Mutational analysis of a nanobody designed against an Acinetobacter GNAT family N-acetyltransferase

The starting design was a 114-residue nanobody (VHH), modelled against one face of a GNAT family N-acetyltransferase from Acinetobacter, possibly a single domain of that protein. All structures and effects on binding come from prediction and should be taken as plausible estimates, since none was measured.

Target: HKIIYRLIYTENGVVKGFLDGYLNPENNIAEIRAFYLLGEIQRKGVGRALFQKFYQCALNQGYAFIRLEVFNKNPSRFFYEKMGAKLTGEAELPEFGLGITELFYEWEL

Starting design: QVQLQESGGGLVQAGGSLRLSCAASGSTFIIRSMGWYRQAPGKQREFVAISNRKRIRYAGSVKGRFTISRDNAKNTVYLQMNSLEPEDTAVYYCNVVIRWKSYWGQGTQVTVSA

Modelled complex:
């Protein structure tokens, strides 16, 4: 029942960024599984636009939350915080190296 | 373990009203979201109404006719359904979100006859 919802951004037919979301009506919680922008297009508002489209889709379909997981060292976490995500958990991942953790972020819809 | 008890379904004539209840019981918990969803035969489950700390939301097809409310002392959510139409016929499910998990009730049948 999981629905894969992929948003892409292109310039001149070249993919410059994308957001992959999963919508699962069985648990009523939407997920962002992948969210990537090439550095050359960051700060152009593309990330905000992709997120807002997914946010609106999840909102309109009656999801209660959006969640994502990101490594603590991944600077994308600051973008999520700027978009209003709240840090709700952290887990150690020693198999990936010393000091590496997984951060859990969510948006209340 | 959280348990949900739904009640209030039944058979009603078009234009009539029903009030659904869903009581959540179990350990002490904070309910982050409570809502109602419905599934008609042969269709996917659809959102009806959600109440959380940020806002109350309704599906367009029920806005103005249905009202969600909660009694926090009883951990109970209600759905007041007015001006019922045959298209409202479905199994209605209660949903609550506690911490990281979503919990569903067993469903209560609502049947609206012409």
């Amino acid at each position: 029942h999981k629905i894969i919802y992929r948003l892409i951004y292109t310039e001149n037919g070249v993919v410059k960024g994308f957001l992959d979301g999963y919508l699962n009506p069985e648990n009523n919680i939407a997920e962002i599984r992948a969210f990537y922008l090439l550095g050359e297009i960051q700060r152009k508002g593309v990330g905000r636009a992709l997120f807002q489209k997914f946010y609106q889709c999840a909102l309109n379909q009656g999801y209660a939350f959006i969640r994502l997981e990101v490594f603590n060292k991944n600077p994308s976490r600051f973008f999520y915080e700027k978009m209003g995500a709240k840090l709700t958990g952290e887990a150690e991942l020693p198999e990936f190296g010393l000091g590496i953790t997984e951060l859990f972020y969510e948006w209340e819809l | 373990q959280v348990q949900l008890q739904e009640s209030g379904g039944g058979l009603v004539q078009a234009g009539g009203s029903l009030r659904l209840s869903c009581a959540a019981s179990g350990s002490t918990f904070i309910i982050r979201s409570m809502g109602w969803y419905r599934q008609a035969p042969g269709k996917q489950r659809e959102f009806v109404a959600i109440s959380n700390r940020k806002r109350i939301r309704y599906a367009g097809s029920v806005k103005g006719r249905f009202t969600i409310s909660r009694d926090n002392a009883k951990n109970t959510v209600y759905l007041q359904m007015n001006s019922l139409e045959p298209e409202d016929t479905a199994v209605y499910y209660c949903n609550v979100v506690i911490r990281w998990k979503s919990y569903w009730g067993q469903g209560t049948q609502v049947t609206v006859s012409a």

Residues are numbered sequentially along each chain, without an antibody numbering scheme. The binder used all three CDR loops and part of its framework. CDR1 lay over target Phe65, and CDR2 reached target Leu59, the Gly62 loop and the end of the chain at Glu108 and Leu109. CDR3 spanned the surface from target Asn27 to Arg67 and Thr88, while framework residues Tyr37, Phe47 and Trp104 met the target around Glu26, Asn28 and Gly62. Each variant was made from the best design so far, called the baseline, and compared with it.

1. Histidine in place of binder Arg32, alanine in place of Arg57 and valine in place of Ser102 were together computed to be unfavorable. Arg32 in CDR1 had rested on target Phe65 and formed a salt bridge with Glu106. Arg57 in CDR2 had lain against target Leu59 and Leu109 and hydrogen-bonded to the backbone of Leu59 and Tyr63, while Ser102 in CDR3 had bonded to the backbone of target Asn27. The variant could not be placed reliably on the target. All three mutations removed polar groups that had been in use, so none could be singled out. The starting design remained the baseline.

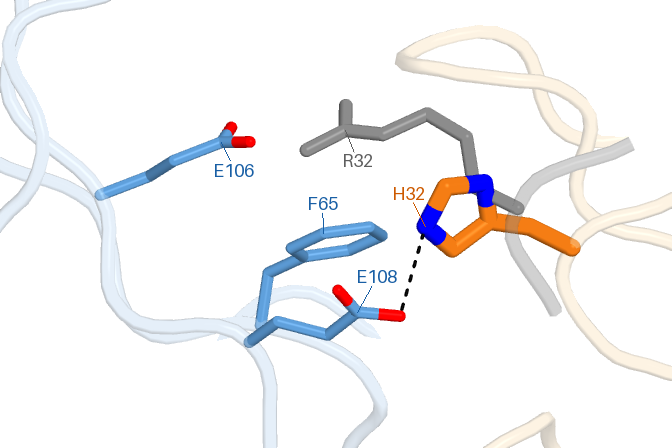
Histidine in place of binder Arg32 near target Phe65, Glu106 and Glu108, with the old side chain in gray, the new one in orange and target residues in blue. Here and below, any dashes link polar atoms that lie close in one sampled model; the text counts only contacts that most of the models share.

2. With aspartate in place of binder Arg32 and arginine in place of both Asn52 and Asn95, the predicted effect was negative. Asn52 in CDR2 had touched target Glu108 and bonded to the backbone of Leu109, and Asn95 in CDR3 had bonded to target Asn28. No dependable binding mode emerged. Aspartate would put a negative charge beside target Glu106, and the long arginines might not fit where the asparagines had sat, but these causes were not separated. The mutations were discarded.

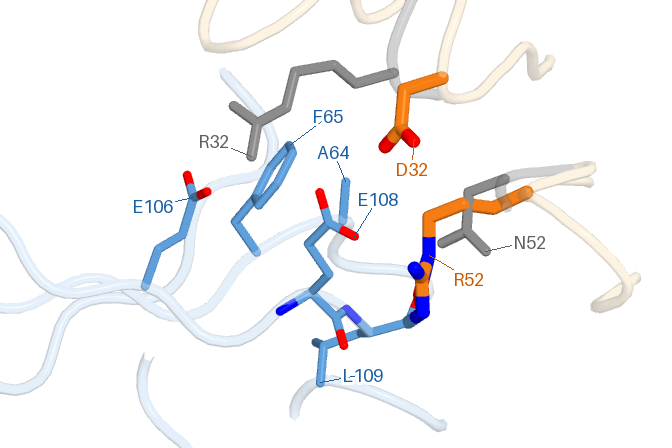
Arginine in place of binder Asn52 and aspartate in place of Arg32, with target Ala64, Phe65, Glu106, Glu108 and Leu109.

3. A variant with leucine in place of binder Arg32 and tryptophan in place of Arg55 was expected to be a weaker binder. Its position on the target was uncertain. Leucine could in principle cover target Phe65 but could not pair with Glu106. Arg55 in CDR2 had only grazed target Tyr55, Leu59 and Leu109. Loss of the salt bridge would fit all three results involving position 32, although that position was never changed alone. The baseline was kept.

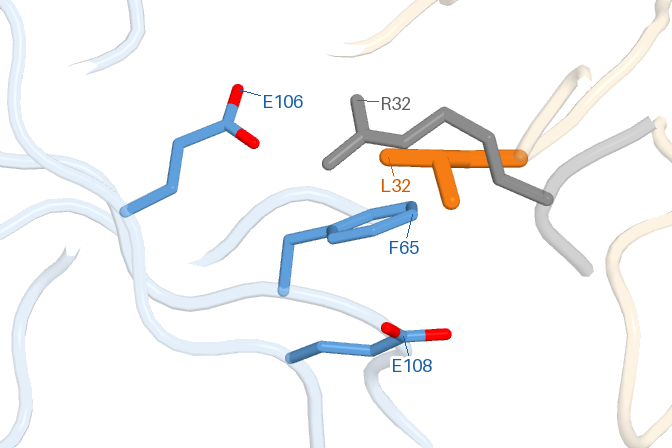
Leucine in place of binder Arg32, with target Phe65, Glu106 and Glu108.

4. Tryptophan in place of binder Arg57 was computed to be unfavorable, and the complex could no longer be modelled with confidence. Arginine had laid its flexible chain against target Leu59 and Leu109 while its tip donated hydrogen bonds to the backbone of Leu59 and Tyr63. A rigid indole offers ample nonpolar surface but probably could not reproduce that combination of shape and bonding. Arg57 was retained.

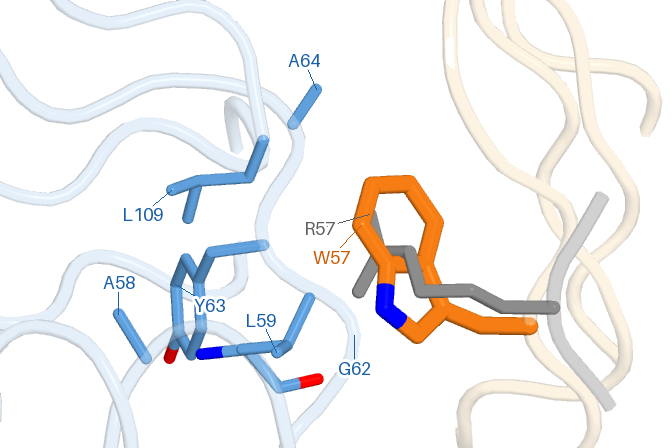
Tryptophan in place of binder Arg57, with target Leu59, Gly62, Tyr63, Ala64 and Leu109.

5. For glycine in place of binder Ser102, the predicted effect was positive. Serine had touched target Asn27 and bonded to its backbone. Glycine instead used its own backbone to bond to Asn27, including a bond between the two main chains. Elsewhere, binder Ile50 moved its contact from target Gly62 to Ala64, and binder Asn95 settled against target Asn28. Removing the side chain may have let CDR3 lie closer to this target loop. The variant became the baseline.

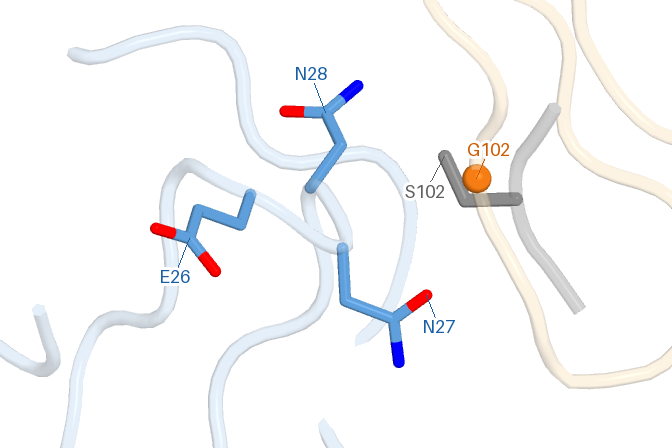
Glycine in place of binder Ser102, with target Glu26, Asn27 and Asn28.

6. Proline in place of binder Arg53, isoleucine in place of Val97 and arginine in place of Trp100 gave what was expected to be a stronger binder. In CDR2, Pro53 rested against target Glu108, giving up the arginine's salt bridge and backbone hydrogen bond to it. In CDR3, the larger Ile97 kept the contact with target Phe65 and also reached Asn28 and Ile29. Trp100 had covered target Arg67, Thr88 and Glu106, whereas Arg100 lay on Phe104 and formed a salt bridge with Glu69, despite the nearby positive charge of Arg67. Binder Asn52 also gained contact with target Ala64, while Asn95 lost its bond to target Asn28. Fuller packing and the new charge pair were both plausible contributors, and all three mutations were carried forward together.

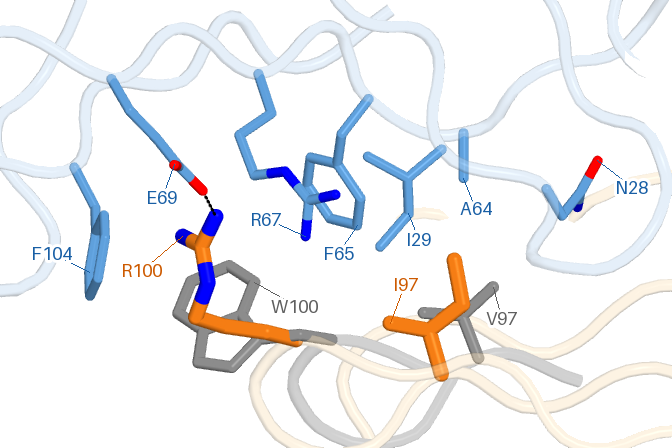
Arginine in place of binder Trp100 and isoleucine in place of Val97, with target Asn28, Ile29, Phe65, Arg67, Glu69 and Phe104.

7. Lysine in place of binder Arg55 was computed to be neutral. The arginine had made only glancing contact with target Tyr55, Leu59, Glu108 and Leu109. Lysine kept the positive charge and bonded to Glu108 through its own backbone, and binder Pro53 came against target Phe65. These additions apparently mattered little, and the baseline stayed as it was.

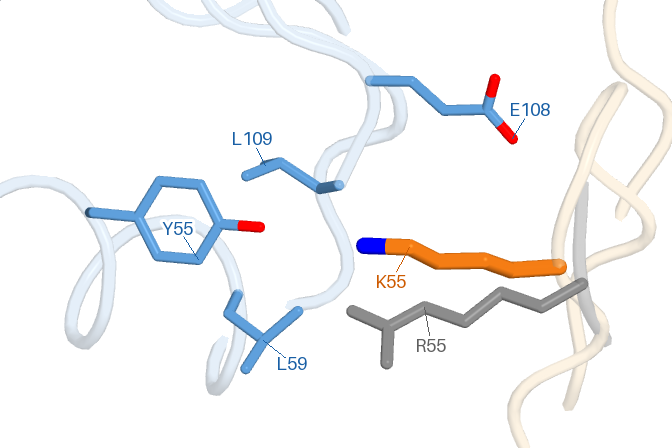
Lysine in place of binder Arg55, with target Tyr55, Leu59, Glu108 and Leu109.

8. Threonine in place of binder Asn52 left predicted binding essentially unchanged. Asparagine had bonded to the backbone of target Ala64 and Leu109 and touched Ala64 and Glu108, while threonine kept only the packing against Ala64. Either those hydrogen bonds contributed little, or new contacts compensated, such as binder Tyr37 with target Gly62 and binder Phe47 with target Gln61. The mutation was not adopted.

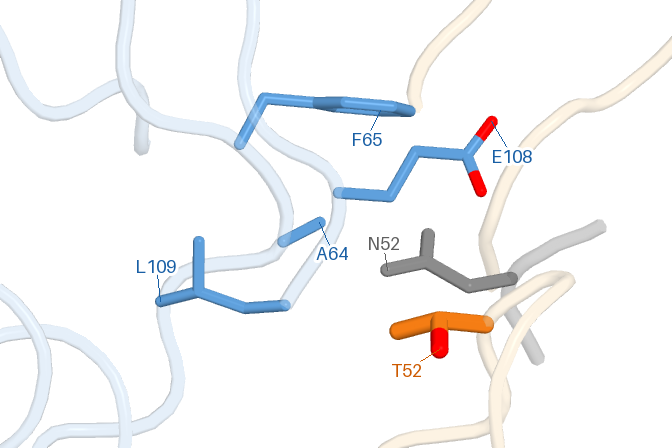
Threonine in place of binder Asn52, with target Ala64, Phe65, Glu108 and Leu109.

9. The predicted effect of threonine in place of binder Ile50 was strongly negative. This CDR2 isoleucine had been seated against target Ala64, but the smaller, polar threonine merely brushed Gly62. Nearby, binder Asn52 lost its bond to the Ala64 backbone and its contact with Glu108, although binder Asn95 regained its bond to target Asn28. The size of the effect suggested that nonpolar bulk here filled a gap and supported neighboring contacts. Ile50 was kept.

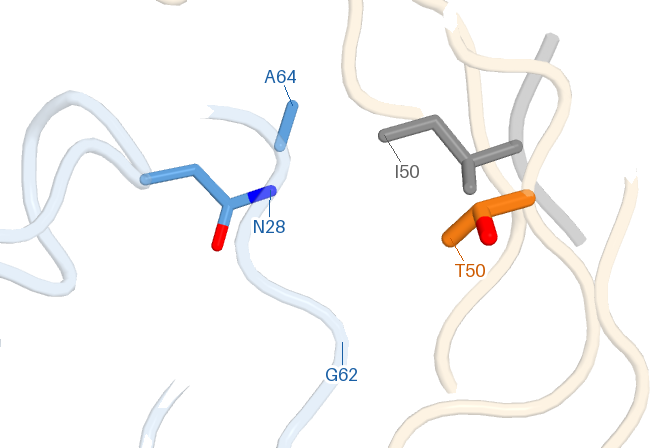
Threonine in place of binder Ile50, with target Asn28, Gly62 and Ala64.

10. Tyrosine in place of binder Asn52 was computed to be favorable. It preserved the hydrogen bonds to the backbone of target Ala64 and Leu109, and extended the packing from Ala64 and Glu108 to Phe65 and Leu109. Binder Arg55 now formed a salt bridge with target Glu108 and bonded to the Leu109 backbone, while binder Pro53 and Lys54 lost their contacts with Glu108. Since threonine had shed the hydrogen bonds at no evident cost, the ring's broader packing was the likelier source of the gain. This variant became the baseline.

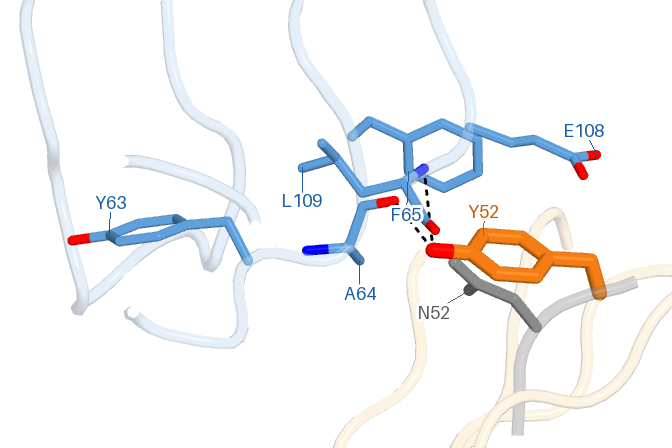
Tyrosine in place of binder Asn52, with target Tyr63, Ala64, Phe65, Glu108 and Leu109.

11. Lysine in place of binder Arg55, now alongside Tyr52, made no appreciable difference to predicted binding. The arginine's salt bridge with target Glu108 disappeared, and lysine bonded to the backbone of both Glu108 and Leu109. Either basic side chain thus seemed adequate beside the end of the target chain, and the salt bridge itself appeared dispensable. Arg55 stayed.

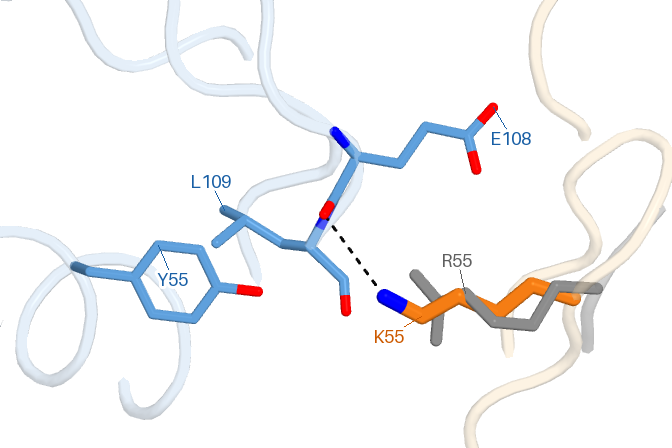
Lysine in place of binder Arg55, with target Tyr55, Glu108 and Leu109.

12. Methionine in place of binder Arg55, phenylalanine in place of Arg57 and tyrosine in place of Arg100 yielded what was expected to be a much weaker binder. No credible placement was found. The mutations removed the charges that had paired with target Glu108 and Glu69, along with the side chain that bonded Arg57 to the backbone of target Tyr63 and Leu109. The result agreed with that for tryptophan at position 57, but could not be assigned to one mutation. None was kept.

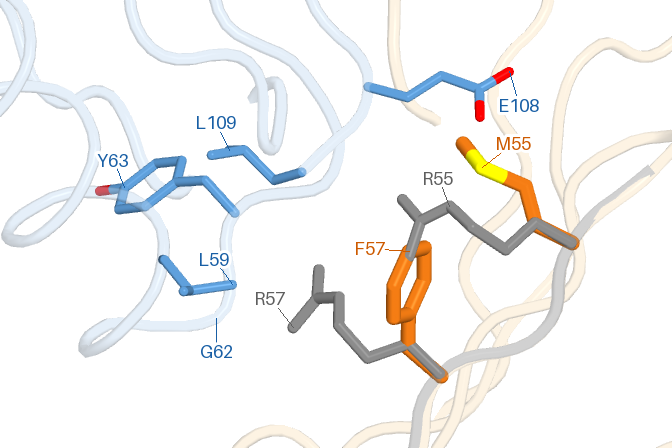
Phenylalanine in place of binder Arg57 and methionine in place of Arg55, laid onto the earlier design's pose, with target Leu59, Gly62, Tyr63, Glu108 and Leu109.

13. Methionine in place of binder Arg57 was computed to be highly unfavorable. It still touched target Leu59, but lost the contact with Leu109 and the bonds to the Tyr63 and Leu109 backbone. The binder shifted, with Ser33 and Tyr52 leaving target Phe65 and Tyr52 moving toward target Leu59 and Tyr63. Because neither a flexible nonpolar chain nor an aromatic ring had substituted for arginine, its charged, hydrogen-bonding tip probably held CDR2 in position. The baseline was unchanged.

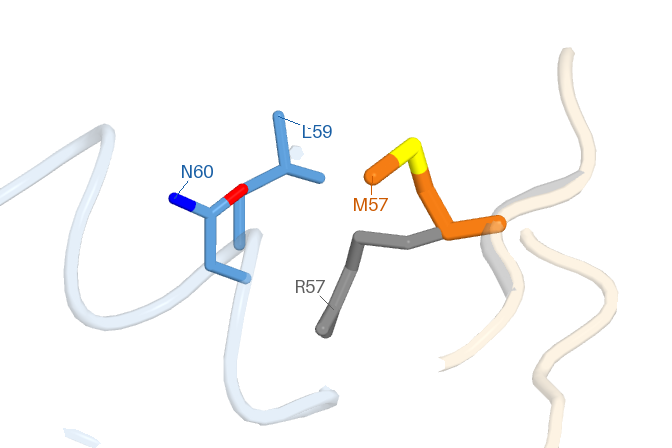
Methionine in place of binder Arg57, with the old binder laid onto the new pose, beside target Leu59 and Asn60.

14. With aspartate in place of both binder Arg99 and Lys101, the predicted effect was positive. In CDR3, Arg99 had made no consistent target contact and Lys101 had only skimmed target Asn27. Asp99 bonded to target Arg67 through its own backbone, and Asp101 hydrogen-bonded to Asn27, while binder Gly102 lost a bond to that residue. Reducing the loop's positive charge may also have eased its approach to Arg67, although binder Arg32 now lay close to that like charge. The two mutations were not tested separately, and both entered the baseline.

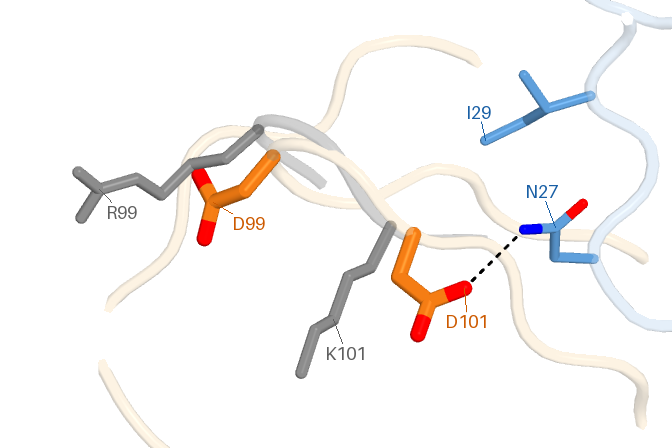
Aspartate in place of binder Lys101 and Arg99, with target Asn27 and Ile29.

15. Asparagine in place of binder Gly102 was expected to weaken binding severely, and left the binder without a well-defined position. Glycine had by then made only marginal contact with target Glu26, Asn27 and Ile29, so lost contacts did not explain the result. Given that glycine had also outperformed serine, the site may have offered little room for a side chain or favored a backbone shape best suited to glycine. Gly102 was retained.

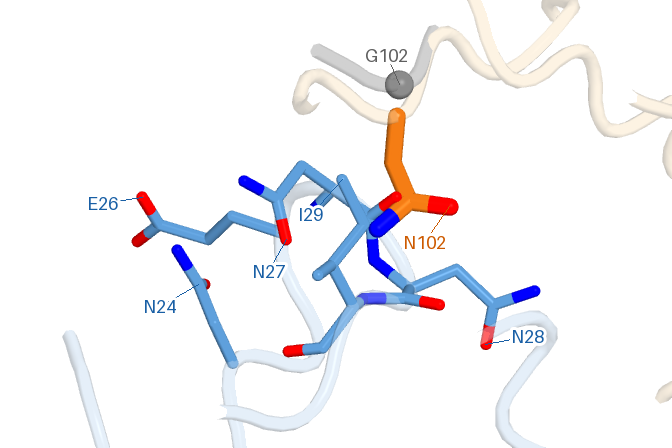
Asparagine in place of binder Gly102, laid onto the earlier design's pose, with target Asn24, Glu26, Asn27, Asn28 and Ile29.

16. Phenylalanine in place of binder Asn95, combined with aspartate in place of Gly102, had a large negative predicted effect. The model gave no trustworthy arrangement of the complex. Asn95 had rested against target Asn28 and hydrogen-bonded to it, a bond that a phenyl ring could not make. Aspartate put a side chain back at position 102, this time a charged one near target Glu26. That mutation alone might have accounted for the result, so the role of position 95 remained unresolved. Both were discarded.

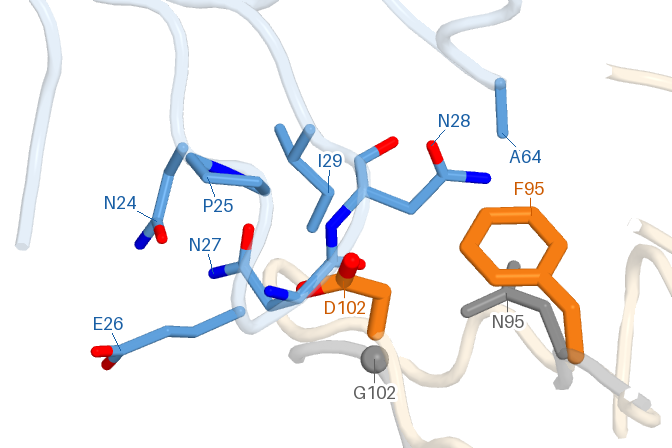
Phenylalanine in place of binder Asn95 and aspartate in place of Gly102, laid onto the earlier design's pose, with target Pro25, Glu26, Asn27, Asn28, Ile29 and Ala64.

The best design overall was variant 14, which carried Tyr52, Pro53, Ile97, Asp99, Arg100, Asp101 and Gly102 as its differences from the start. It was expected to be a much stronger binder than the starting design, and its interface was modelled with confidence.

Final design: QVQLQESGGGLVQAGGSLRLSCAASGSTFIIRSMGWYRQAPGKQREFVAISYPKRIRYAGSVKGRFTISRDNAKNTVYLQMNSLEPEDTAVYYCNVIIDRDGYWGQGTQVTVSA

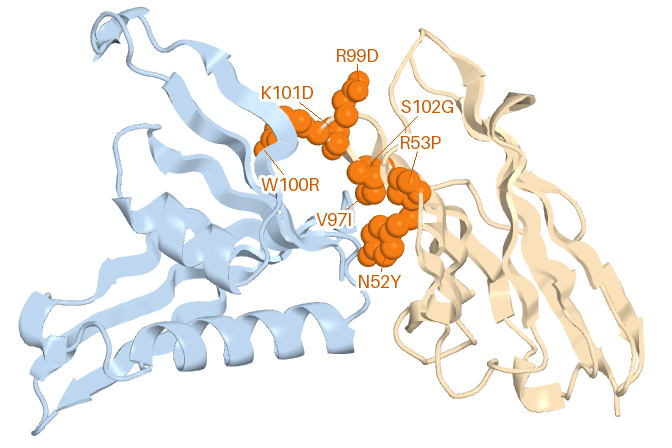
The whole final complex, with the target in pale blue, the binder in pale orange and the side chains that differ from the start as orange spheres.

Taken together, the predictions favored a binder that covered target Ala64 and Phe65 with nonpolar surface and bonded to the exposed backbone around them. The clearest preferences, each supported by single mutations, were for nonpolar isoleucine at binder position 50, tyrosine at 52, arginine at 57 to engage target Leu59 and Leu109, and glycine at 102 beside the target's Asn27 loop. Position 55 accepted either arginine or lysine.

Other preferences rested only on combined mutations. These were Arg32 and Arg100 opposite target Glu106 and Glu69, Ile97 against target Ile29 and Phe65, Asn95 beside target Asn28, and Pro53, Asp99 and Asp101 in place of basic residues. Framework Tyr37, Arg45, Phe47 and Trp104 met the target from Pro25 to Asn28 and at Gly62, but were never varied. The predictions argued against a smaller polar residue at binder position 50, a nonpolar or aromatic replacement at 57 and a side chain at 102, and, less certainly, against removing the positive charge at 32.